# Successive edits to a nanobody against a Dictyoglomus transposase IS4-like domain-containing protein

The target was a transposase IS4-like domain-containing protein from Dictyoglomus, possibly a single domain of it.

Target sequence: MILLIESISLLLPLIPKGTVFIFDREFTYRRLMEFLKDKGMNFVIRLKKNVYVNEKLITMLPKGIYEGVLIHGIVANVYIRGYEVINGKEDFYAYVTSLPKESIE

Starting nanobody, numbered sequentially rather than by an antibody scheme: QVQLQESGGGLVQPGGSLRLSCAASGSISSFSFLGWYRQAPGKQRELVAAIIIGVITEYADSVKGRFTISRDNAKNTVYLQMNSLKPEDTAVYYCTAERLRTGREYWGQGTQVTVSS

Backbone model:
């Protein structure tokens, strides 16, 4: 975590404001999301299935777009795709994002 | 109602390439999910590649580095470029699009891809 934030910080002068950072599900940290927003950046991060959205387990929520919800201690937008079969296995797909609802509809 | 029509399937030798196209009868720029699924006989339908919320590309591990999903919003068309094809890629490929706001989900009729010596 600390090395990732430090590495991004070193590159910030070269990165345009509003750039969308894309991360896999091991990167759903409040500090990372807060850091990116503070620096005028956007993110999309894949979510694990053991995550809570507005105090409900994410796998109990229907597929859809959830605007302004509480997740990992921050307010953000969440896209829930649900379960998909990939590589012959069922897996769960959802994303937290700083992008506005209008950009993800 | 949006209609999806796949094309570009066919018979190809191992190691060959194909480009699948999915033409939509309406705008695709506002769909929250644009995807390609495949189904081989006797197997579950599975996700191959998707463009999600306009910015995320997801791929099945078995196709990463070989397949590329893309779109052309001006032509209302989604593509799947398939390189280094293998016999295990043999399947019917389906194009899908979904608007999560309305819950509307659209599917093409499918196109056969056969990879065989």
């Amino acid at each position: 975590m600390i090395l990732l934030i430090e590495s991004i910080s070193l590159l910030l002068p070269l990165i345009p404001k509003g750039t969308v950072f894309i991360f896999d599900r091991e990167f759903t940290y409040r500090r990372l999301m807060e850091f990116l927003k503070d620096k005028g950046m956007n993110f999309v991060i894949r979510l694990k299935k053991n995550v809570y959205v507005n105090e409900k387990l994410i796998t109990m929520l229907p597929k859809g777009i959830y605007e302004g919800v509480l997740i990992h201690g921050i307010v953000a937008n969440v896209y829930i795709r649900g379960y998909e079969v990939i590589n012959g296995k069922e897996d769960f797909y959802a994303y937290v994002t700083s992008l506005p609802k209008e950009s993800i509809e | 109602q949006v209609q999806l029509q796949e094309s570009g399937g066919g018979l190809v030798q191992p190691g060959g390439s194909l480009r699948l196209s999915c033409a939509a009868s309406g705008s695709i720029s506002s769909f929250s999910f644009l995807g390609w699924y495949r189904q081989a006989p006797g197997k579950q339908r599975e996700l191959v590649a998707a463009i999600i919320i306009g910015v995320i590309t997801e791929y099945a591990d078995s196709v990463k580095g070989r397949f590329t999903i893309s779109r052309d919003n001006a032509k209302n068309t989604v593509y799947l470029q398939m390189n280094s094809l293998k016999p295990e890629d043999t399947a019917v490929y389906y194009c899908t699009a979904e608007r999560l706001r309305t819950g509307r989900e659209y599917w093409g009729q499918g196109t056969q891809v056969t990879v065989s010596s």

Nothing was measured in the laboratory; all structures and effects on binding were computed predictions.

## Round 1: Phe33Thr + Ile52Val + Arg101Tyr

In the starting binder, Phe33 (CDR1) lay against target Arg81, Ile52 (CDR2) against target Tyr79 and Tyr95, and Arg101 (CDR3) formed a salt bridge with target Glu105. Swapped in together, these edits severely impaired predicted binding. The variant could not be placed reliably on the target. Reduced packing and the loss of a charge were both possible causes, and could not be separated.

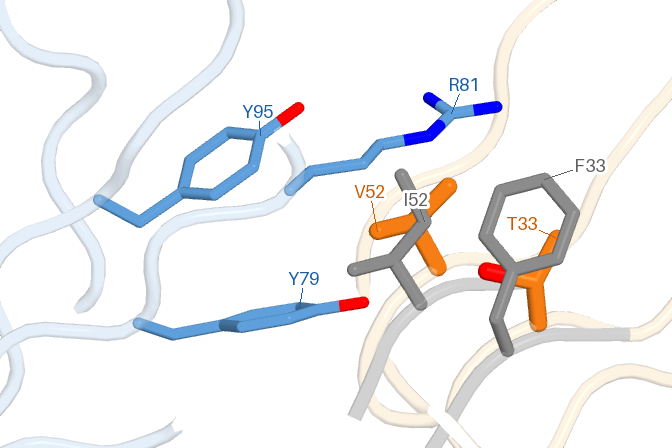
Ile52Val and Phe33Thr near target Tyr79, Arg81 and Tyr95, with old side chains gray, new ones orange and target residues blue. Each close-up shows one of several predicted models, with close polar atoms joined by dashes; a bond that most other predictions lack is treated as absent in the text.

## Round 2: Ile52Leu + Ile53Gly

Binder Ile52 touched target Tyr79 and Tyr95, while its CDR2 neighbour Ile53 rested on target Val44, Tyr79 and Ile104. The variant was predicted to bind far less strongly than the running best. No credible complex emerged. Leucine changed the branching at one position and glycine removed the side chain at the other, probably spoiling the fit to this nonpolar surface.

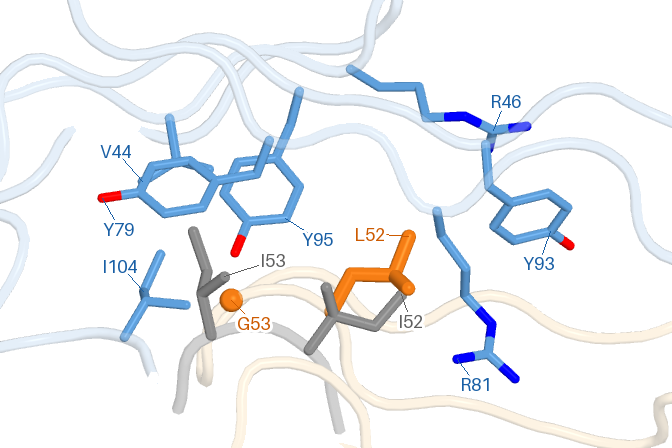
Ile52Leu and Ile53Gly among target Val44, Tyr79, Tyr95 and Ile104.

## Round 3: Ile56Asn + Tyr59Phe

In CDR2, binder Ile56 packed against target Val44 and Tyr95, whereas Tyr59 made no persistent contact. Against the target, the modelled variant performed much worse than the running best. Its position was left uncertain. A polar amide in place of a hydrophobic contact seemed the likelier cause, although neither edit was tried alone.

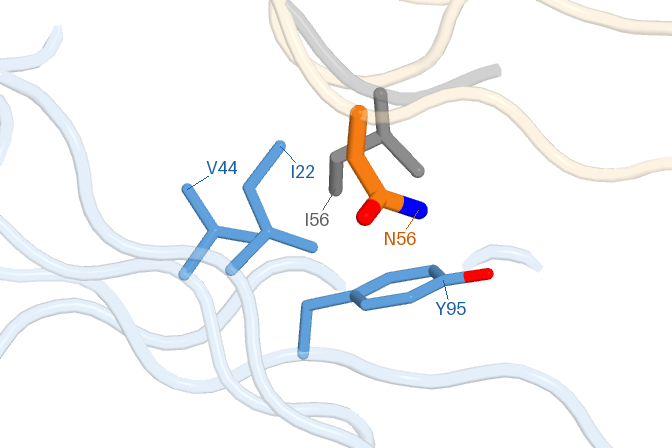
Ile56Asn beside target Ile22, Val44 and Tyr95.

## Round 4: Gly103Leu

Binder Gly103, in CDR3, had no lasting contact with the target. Benchmarked against the running best, the leucine variant ranked about equally for predicted binding. The new side chain reached target Lys63, whose long aliphatic stem can support a leucine, but this apparently added little. The starting design remained the running best.

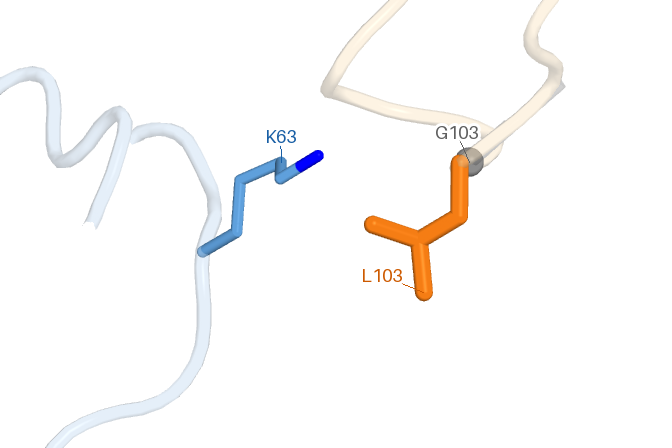
Gly103Leu next to target Lys63.

## Round 5: Glu98Gly + Glu105Gln

Both glutamates belonged to the binder's CDR3: Glu98 formed salt bridges with target Lys63 and Arg81, and Glu105 with Lys63. The effect of replacing them was a large reduction in predicted binding. No dependable binding arrangement was found, plausibly because the two basic target residues had lost their negatively charged partners.

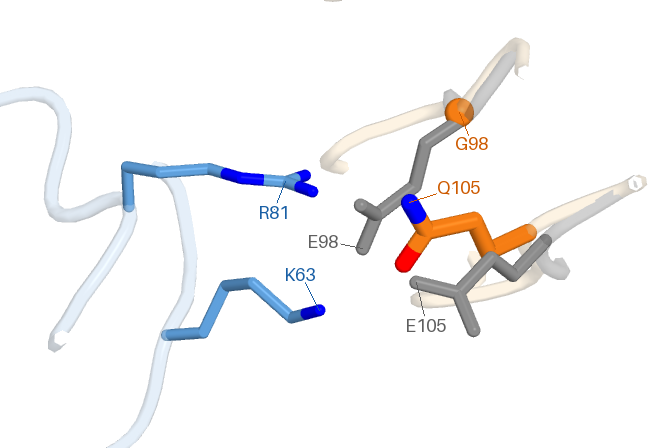
Glu98Gly and Glu105Gln near target Lys63 and Arg81, with the variant laid onto the earlier design's pose.

## Round 6: Ile52Leu + Glu58Trp + Arg101His

Binder Ile52 contacted target Tyr79 and Tyr95, Glu58 (CDR2) lay on target Tyr93 and hydrogen-bonded to Tyr95, and Arg101 paired with target Glu105. Introduced into the running best, the edits greatly weakened computed binding. The complex could not be modelled with confidence. A bulky indole may have crowded the site held by Glu58, but the other edits could also have been responsible.

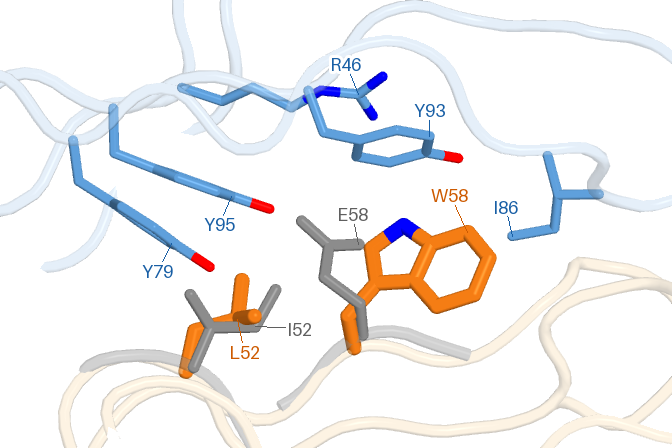
Glu58Trp and Ile52Leu near target Arg46, Tyr79, Tyr93 and Tyr95, superposed on the earlier design's pose.

## Round 7: Phe33Leu + Glu98Tyr

Binder Phe33 rested on target Arg81, and binder Glu98 bridged that arginine and target Lys63. The variant was expected to bind much less strongly than the running best. It had no well-defined placement. Arg81 stood to lose both an aromatic neighbour and a counter-charge, either of which could have mattered.

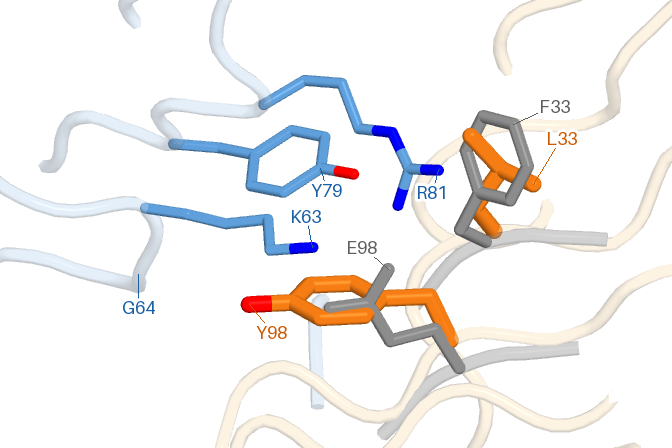
Glu98Tyr and Phe33Leu around target Lys63, Tyr79 and Arg81, overlaid on the earlier design's pose.

## Round 8: Glu98Leu

This edit altered only binder Glu98, the salt-bridge partner of target Lys63 and Arg81. In the prediction, the variant performed far worse than the running best. Again, no reliable complex was obtained. Leucine offered similar bulk without charge, suggesting that the carboxylate was what counted, in agreement with the glycine and tyrosine variants.

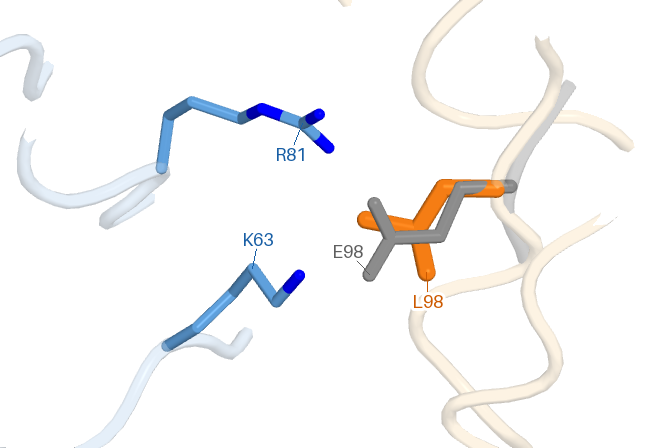
Glu98Leu with target Lys63 and Arg81, shown on the earlier design's pose.

## Round 9: Ser30Arg + Arg101Gly

Binder Ser30, in CDR1, only grazed target Glu105, with which binder Arg101 formed a salt bridge. Compared with the running best, the variant ranked far higher for predicted binding, and both edits were carried forward.

Arg30 now packed against target Glu105, while Gly101 had no stable contact. Binder Ser32, Val55 and Ile56 gained packing on target Tyr79, Leu99 and Ile22, respectively. Binder Ser62 lost its hydrogen bonds to target Asn87, and binder Leu100 left target Gly64. The Arg101 salt bridge was thus dispensable here. A more flexible CDR3 and a basic residue in CDR1 may have let the binder settle differently, but neither edit could be credited alone.

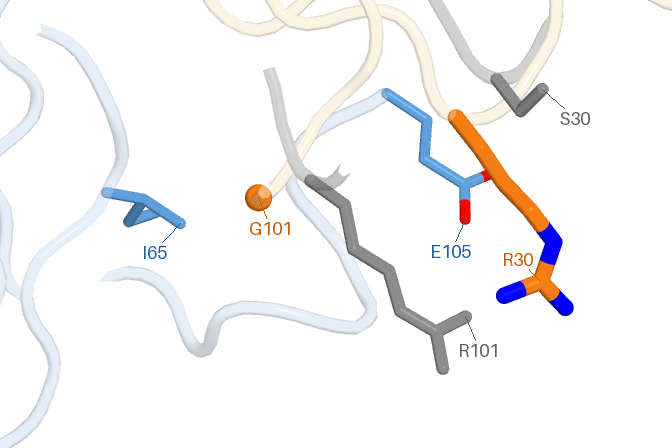
Ser30Arg and Arg101Gly with target Ile65 and Glu105.

## Round 10: Leu100Val

In the running best, the binder's CDR3 residue Leu100 touched target Ile65, Lys101 and Ile104. What valine did to predicted binding was to reduce it. Val100 packed on target Gly64, Ile65 and Tyr79 instead, and binder Arg30 lost contact with target Glu105. The shorter side chain probably could not reach the target's C-terminal segment.

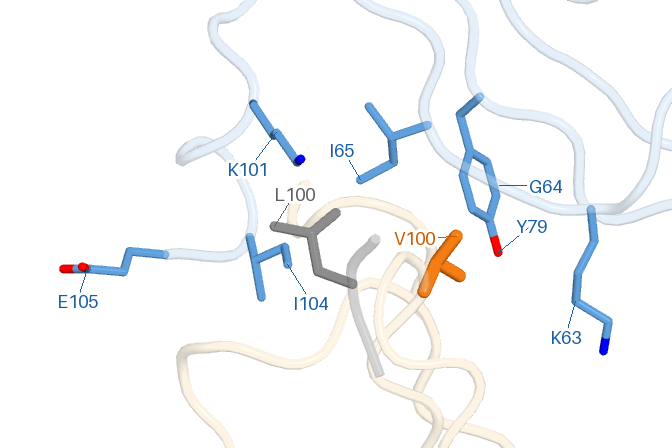
Leu100Val among target Gly64, Ile65, Tyr79, Lys101 and Ile104.

## Round 11: Ile52Leu + Ile53Gly + Glu105Lys

Binder Ile52 and Ile53 together covered target Val44, Tyr79, Tyr95 and Ile104, and binder Glu105 now paired with both Lys63 and Arg81 of the target. Placed in the running best, these edits sharply impaired modelled binding. No trustworthy arrangement resulted. The CDR2 pair had already been damaging in round 2, so any additional repulsion from the lysine could not be judged.

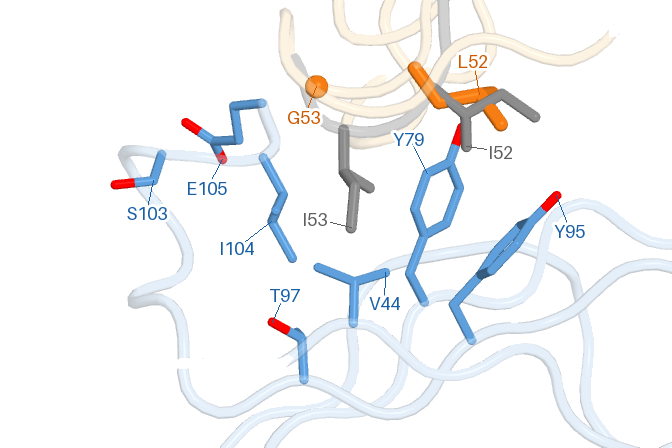
Ile53Gly and Ile52Leu near target Val44, Tyr79, Tyr95 and Ile104.

## Round 12: Gly103Leu

The edit from round 4 recurred in the current background, where binder Gly103 just brushed target Lys63. The variant was predicted to bind more strongly than the running best, and replaced it. Leu103 packed against target Gly64 as well as Lys63, and framework Leu47 of the binder gained contact with target Ile86. The same leucine may have helped this time because the round 9 edits had drawn binder Leu100 away from Gly64, leaving that surface available.

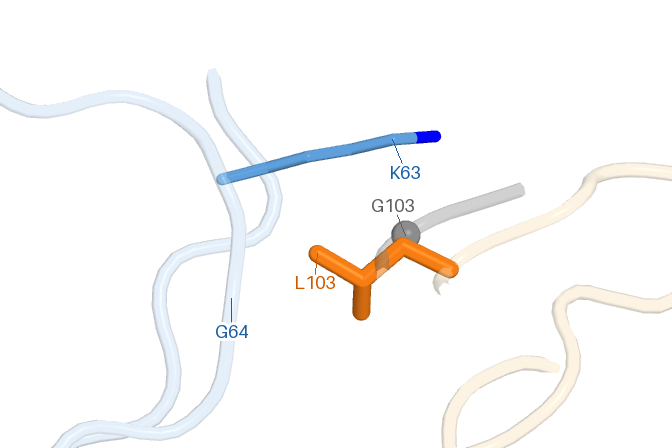
Gly103Leu beside target Lys63 and Gly64.

## Round 13: Phe31Arg

Binder Phe31, in CDR1, made only marginal contact with target Ile104 and Glu105. Against the target, the arginine variant performed worse than the running best in the model. Arg31 found no steady partner, binder Val55 lost target Leu99, and binder Leu103 lost target Gly64. A nearby acidic residue was apparently not enough to secure the arginine.

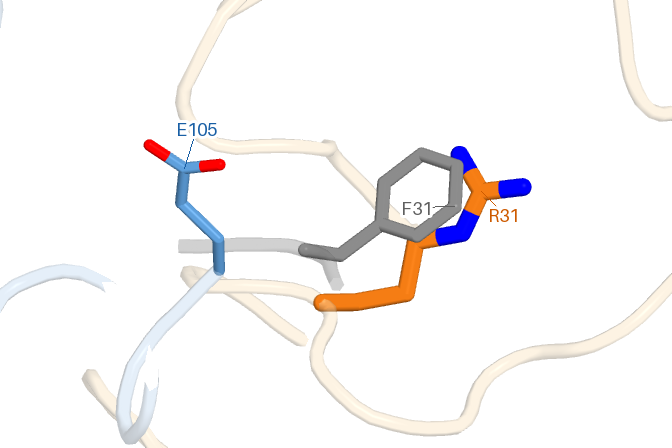
Phe31Arg near target Glu105.

## Round 14: Ile53Gly

Binder Ile53, previously edited only alongside Ile52, sat against target Val44, Tyr79 and Ile104. Set against the running best, the glycine variant ranked far lower for computed binding. It could not be positioned with any certainty. Removing this side chain probably left a hydrophobic gap and loosened CDR2. That alone could have accounted for rounds 2 and 11, leaving the effect of Ile52Leu unresolved.

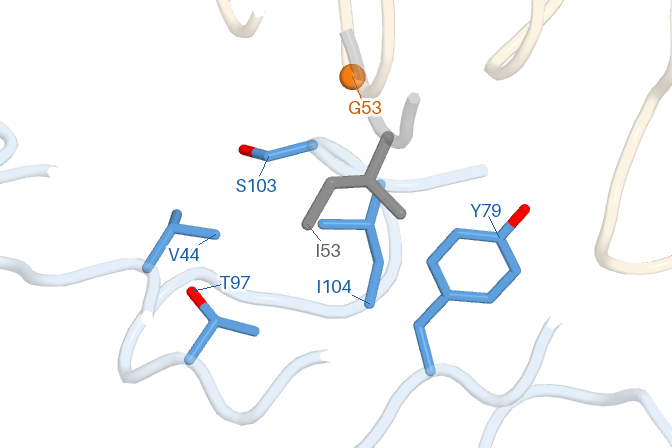
Ile53Gly among target Val44, Tyr79 and Ile104.

## Round 15: Phe31Arg + Tyr59Leu + Glu105Asp

Binder Phe31 lightly touched target Ile104 and Glu105, Tyr59 lay at the edge of target Ile86, and binder Glu105 formed salt bridges with target Lys63 and Arg81. The combined effect was to improve predicted binding, and all three edits entered the running best.

Arg31 now hydrogen-bonded to the backbone of target Glu102 and Glu105 and packed on Ile104 and Glu105. Leu59 remained peripheral, and Asp105 kept both salt bridges. Binder Ser32 gained a backbone-to-backbone hydrogen bond with target Ile104, and binder Ile53 reached target Tyr95. Binder Val55 moved from target Leu99 to Ile22, which binder Ile56 released, and binder Glu58 lost its hydrogen bond to target Tyr95.

Since Phe31Arg alone had been unfavorable, the gain depended on at least one accompanying edit. The shorter aspartate might have shifted the binder enough for the arginine to reach the backbone at the end of the target's helix, but this was not isolated.

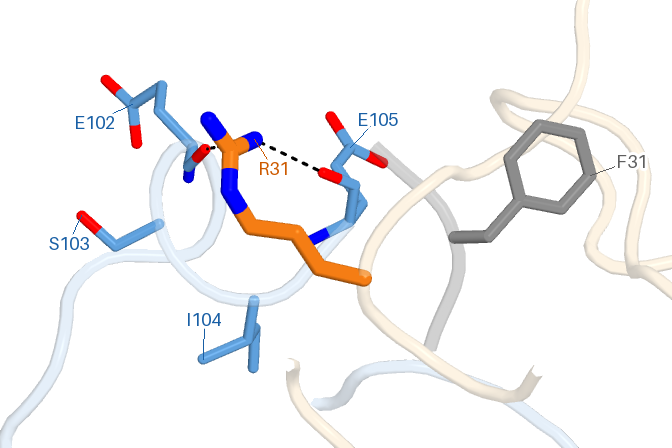
Phe31Arg at target Glu102, Ser103, Ile104 and Glu105, with the old binder laid onto the new pose.

## Round 16: Glu58Arg

Binder Glu58 now formed a salt bridge with target Arg46 and lay against target Tyr93. Swapped into the running best, arginine strongly impaired predicted binding. No convincing complex remained. The charge reversal presumably turned attraction to Arg46 into repulsion, while also demanding more room.

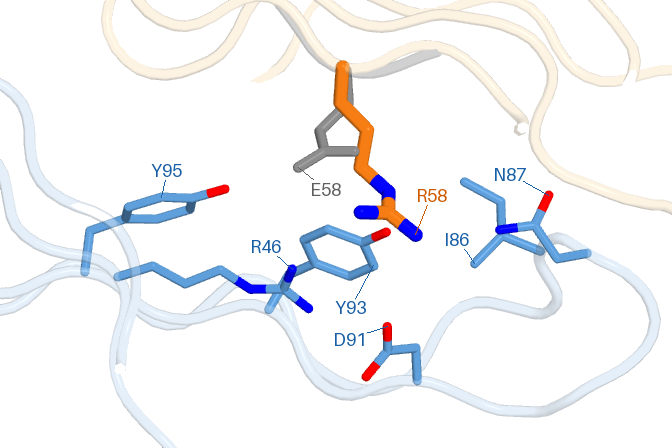
Glu58Arg near target Arg46, Tyr93 and Tyr95, superposed on the earlier design's pose.

## Round 17: Ser29Tyr + Arg31Trp + Glu58Asn

In the binder's CDR1, Ser29 touched target Glu105 and Arg31 hydrogen-bonded to the backbone of target Glu102 and Glu105; binder Glu58 paired with target Arg46. The variant was predicted to bind far less strongly than the running best.

Tyr29 and Trp31 only skimmed the target's C-terminal end, and binder Ser32 lost its backbone bond to target Ile104. Asn58 hydrogen-bonded to target Tyr93 but could not form the salt bridge. Gains elsewhere, including binder Ile56 on target Ile22, evidently did not compensate. The polar contacts lost at either site could have explained the decline.

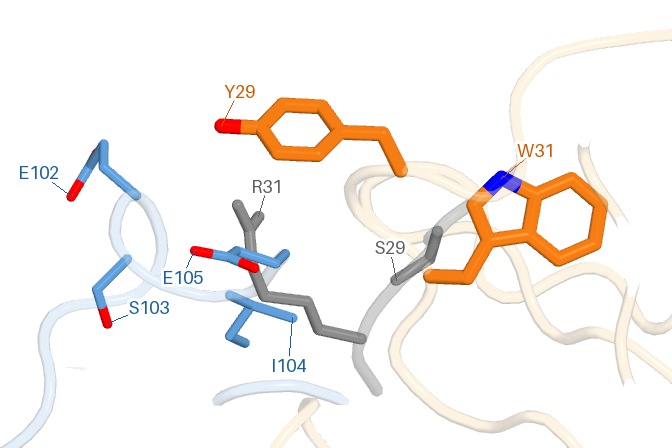
Arg31Trp and Ser29Tyr near target Glu102, Ile104 and Glu105.

## Round 18: Arg31Leu + Glu58Gln + Leu103Tyr

Binder Arg31 held the target's C-terminal backbone, and Glu58 paired with target Arg46. Binder Leu103 packed on target Gly64, Ile65 and Tyr79, with a backbone hydrogen bond to Lys63. The modelled variant performed much worse than the running best. Its placement was unreliable. The edits removed hydrogen-bond donors, neutralized a charge and enlarged a packed side chain, so no single cause could be assigned.

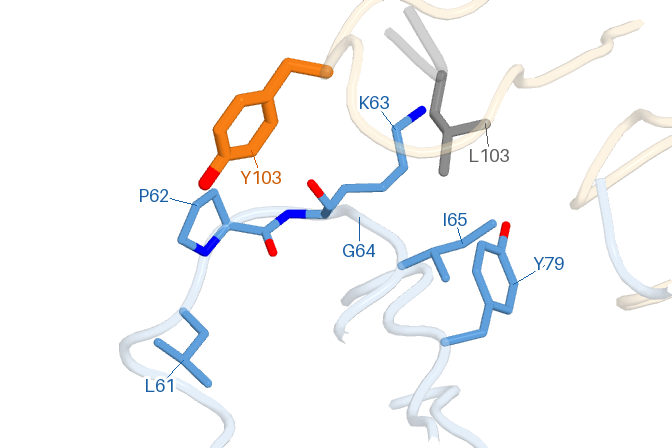
Leu103Tyr near target Lys63, Gly64, Ile65 and Tyr79, overlaid on the earlier design's pose.

## Round 19: Asp105Leu

Binder Asp105 formed salt bridges with target Lys63 and Arg81. Benchmarked against the running best, the leucine variant ranked far lower for predicted binding. Leu105 scarcely reached either residue, and binder Arg31 lost its hydrogen bonds to target Glu102 and Glu105, although binder Glu46 gained bonds to the backbone of target Asn87 and Gly88. The acid probably both balanced the basic pair and helped orient the binder as a whole.

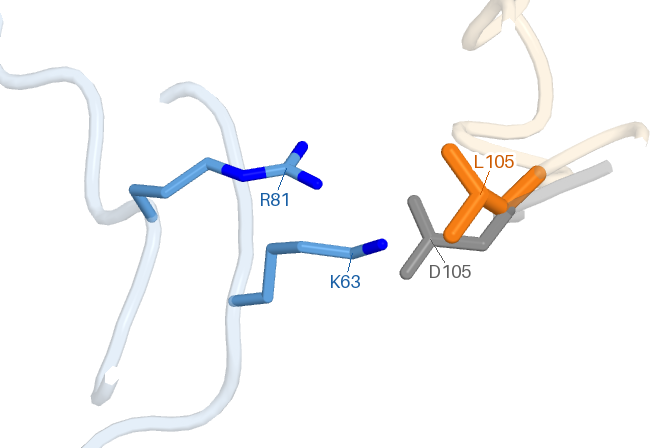
Asp105Leu beside target Lys63 and Arg81.

## The final design and the target's preferences

The best design overall was that of round 15, carrying Ser30Arg + Phe31Arg + Tyr59Leu + Arg101Gly + Gly103Leu + Glu105Asp. It was predicted to bind far better than the starting nanobody, with a confidently modelled interface.

Final sequence: QVQLQESGGGLVQPGGSLRLSCAASGSISRRSFLGWYRQAPGKQRELVAAIIIGVITELADSVKGRFTISRDNAKNTVYLQMNSLKPEDTAVYYCTAERLGTLRDYWGQGTQVTVSS

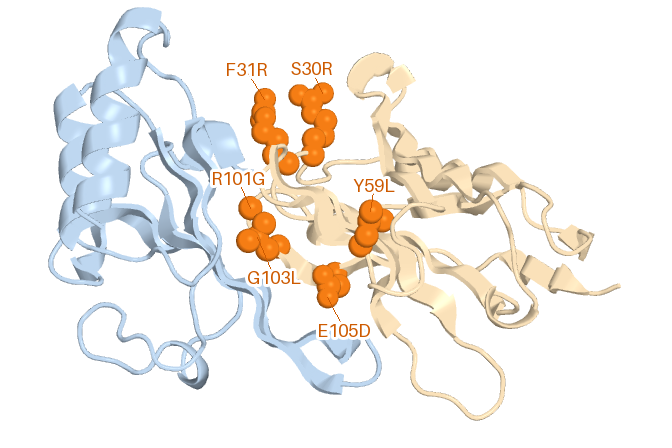
The whole final complex, with the target pale blue, the binder pale orange and side chains that differ from the start as orange spheres.

The predictions favored acidic side chains opposite the target's basic residues: binder Glu98 and an acid at binder position 105 for Lys63 and Arg81, and binder Glu58 for Arg46. They also favored hydrophobic coverage of target Val44, Tyr79 and Tyr95, most clearly by binder Ile53, with Ile52 and Ile56 supported only by combined edits. Leucine was preferred to valine at binder position 100. The binder's unedited framework supplied further contacts along target Glu84 to Asn87.

Two preferences depended on context. Binder Leu103, over target Gly64, helped only after the round 9 edits, and binder Arg31 engaged the target's C-terminal backbone only alongside Leu59 and Asp105. The predictions argued against neutralizing the CDR3 acids, reversing the charge at binder position 58, stripping hydrophobic bulk from CDR2, or assuming that an edit would behave alike in every background.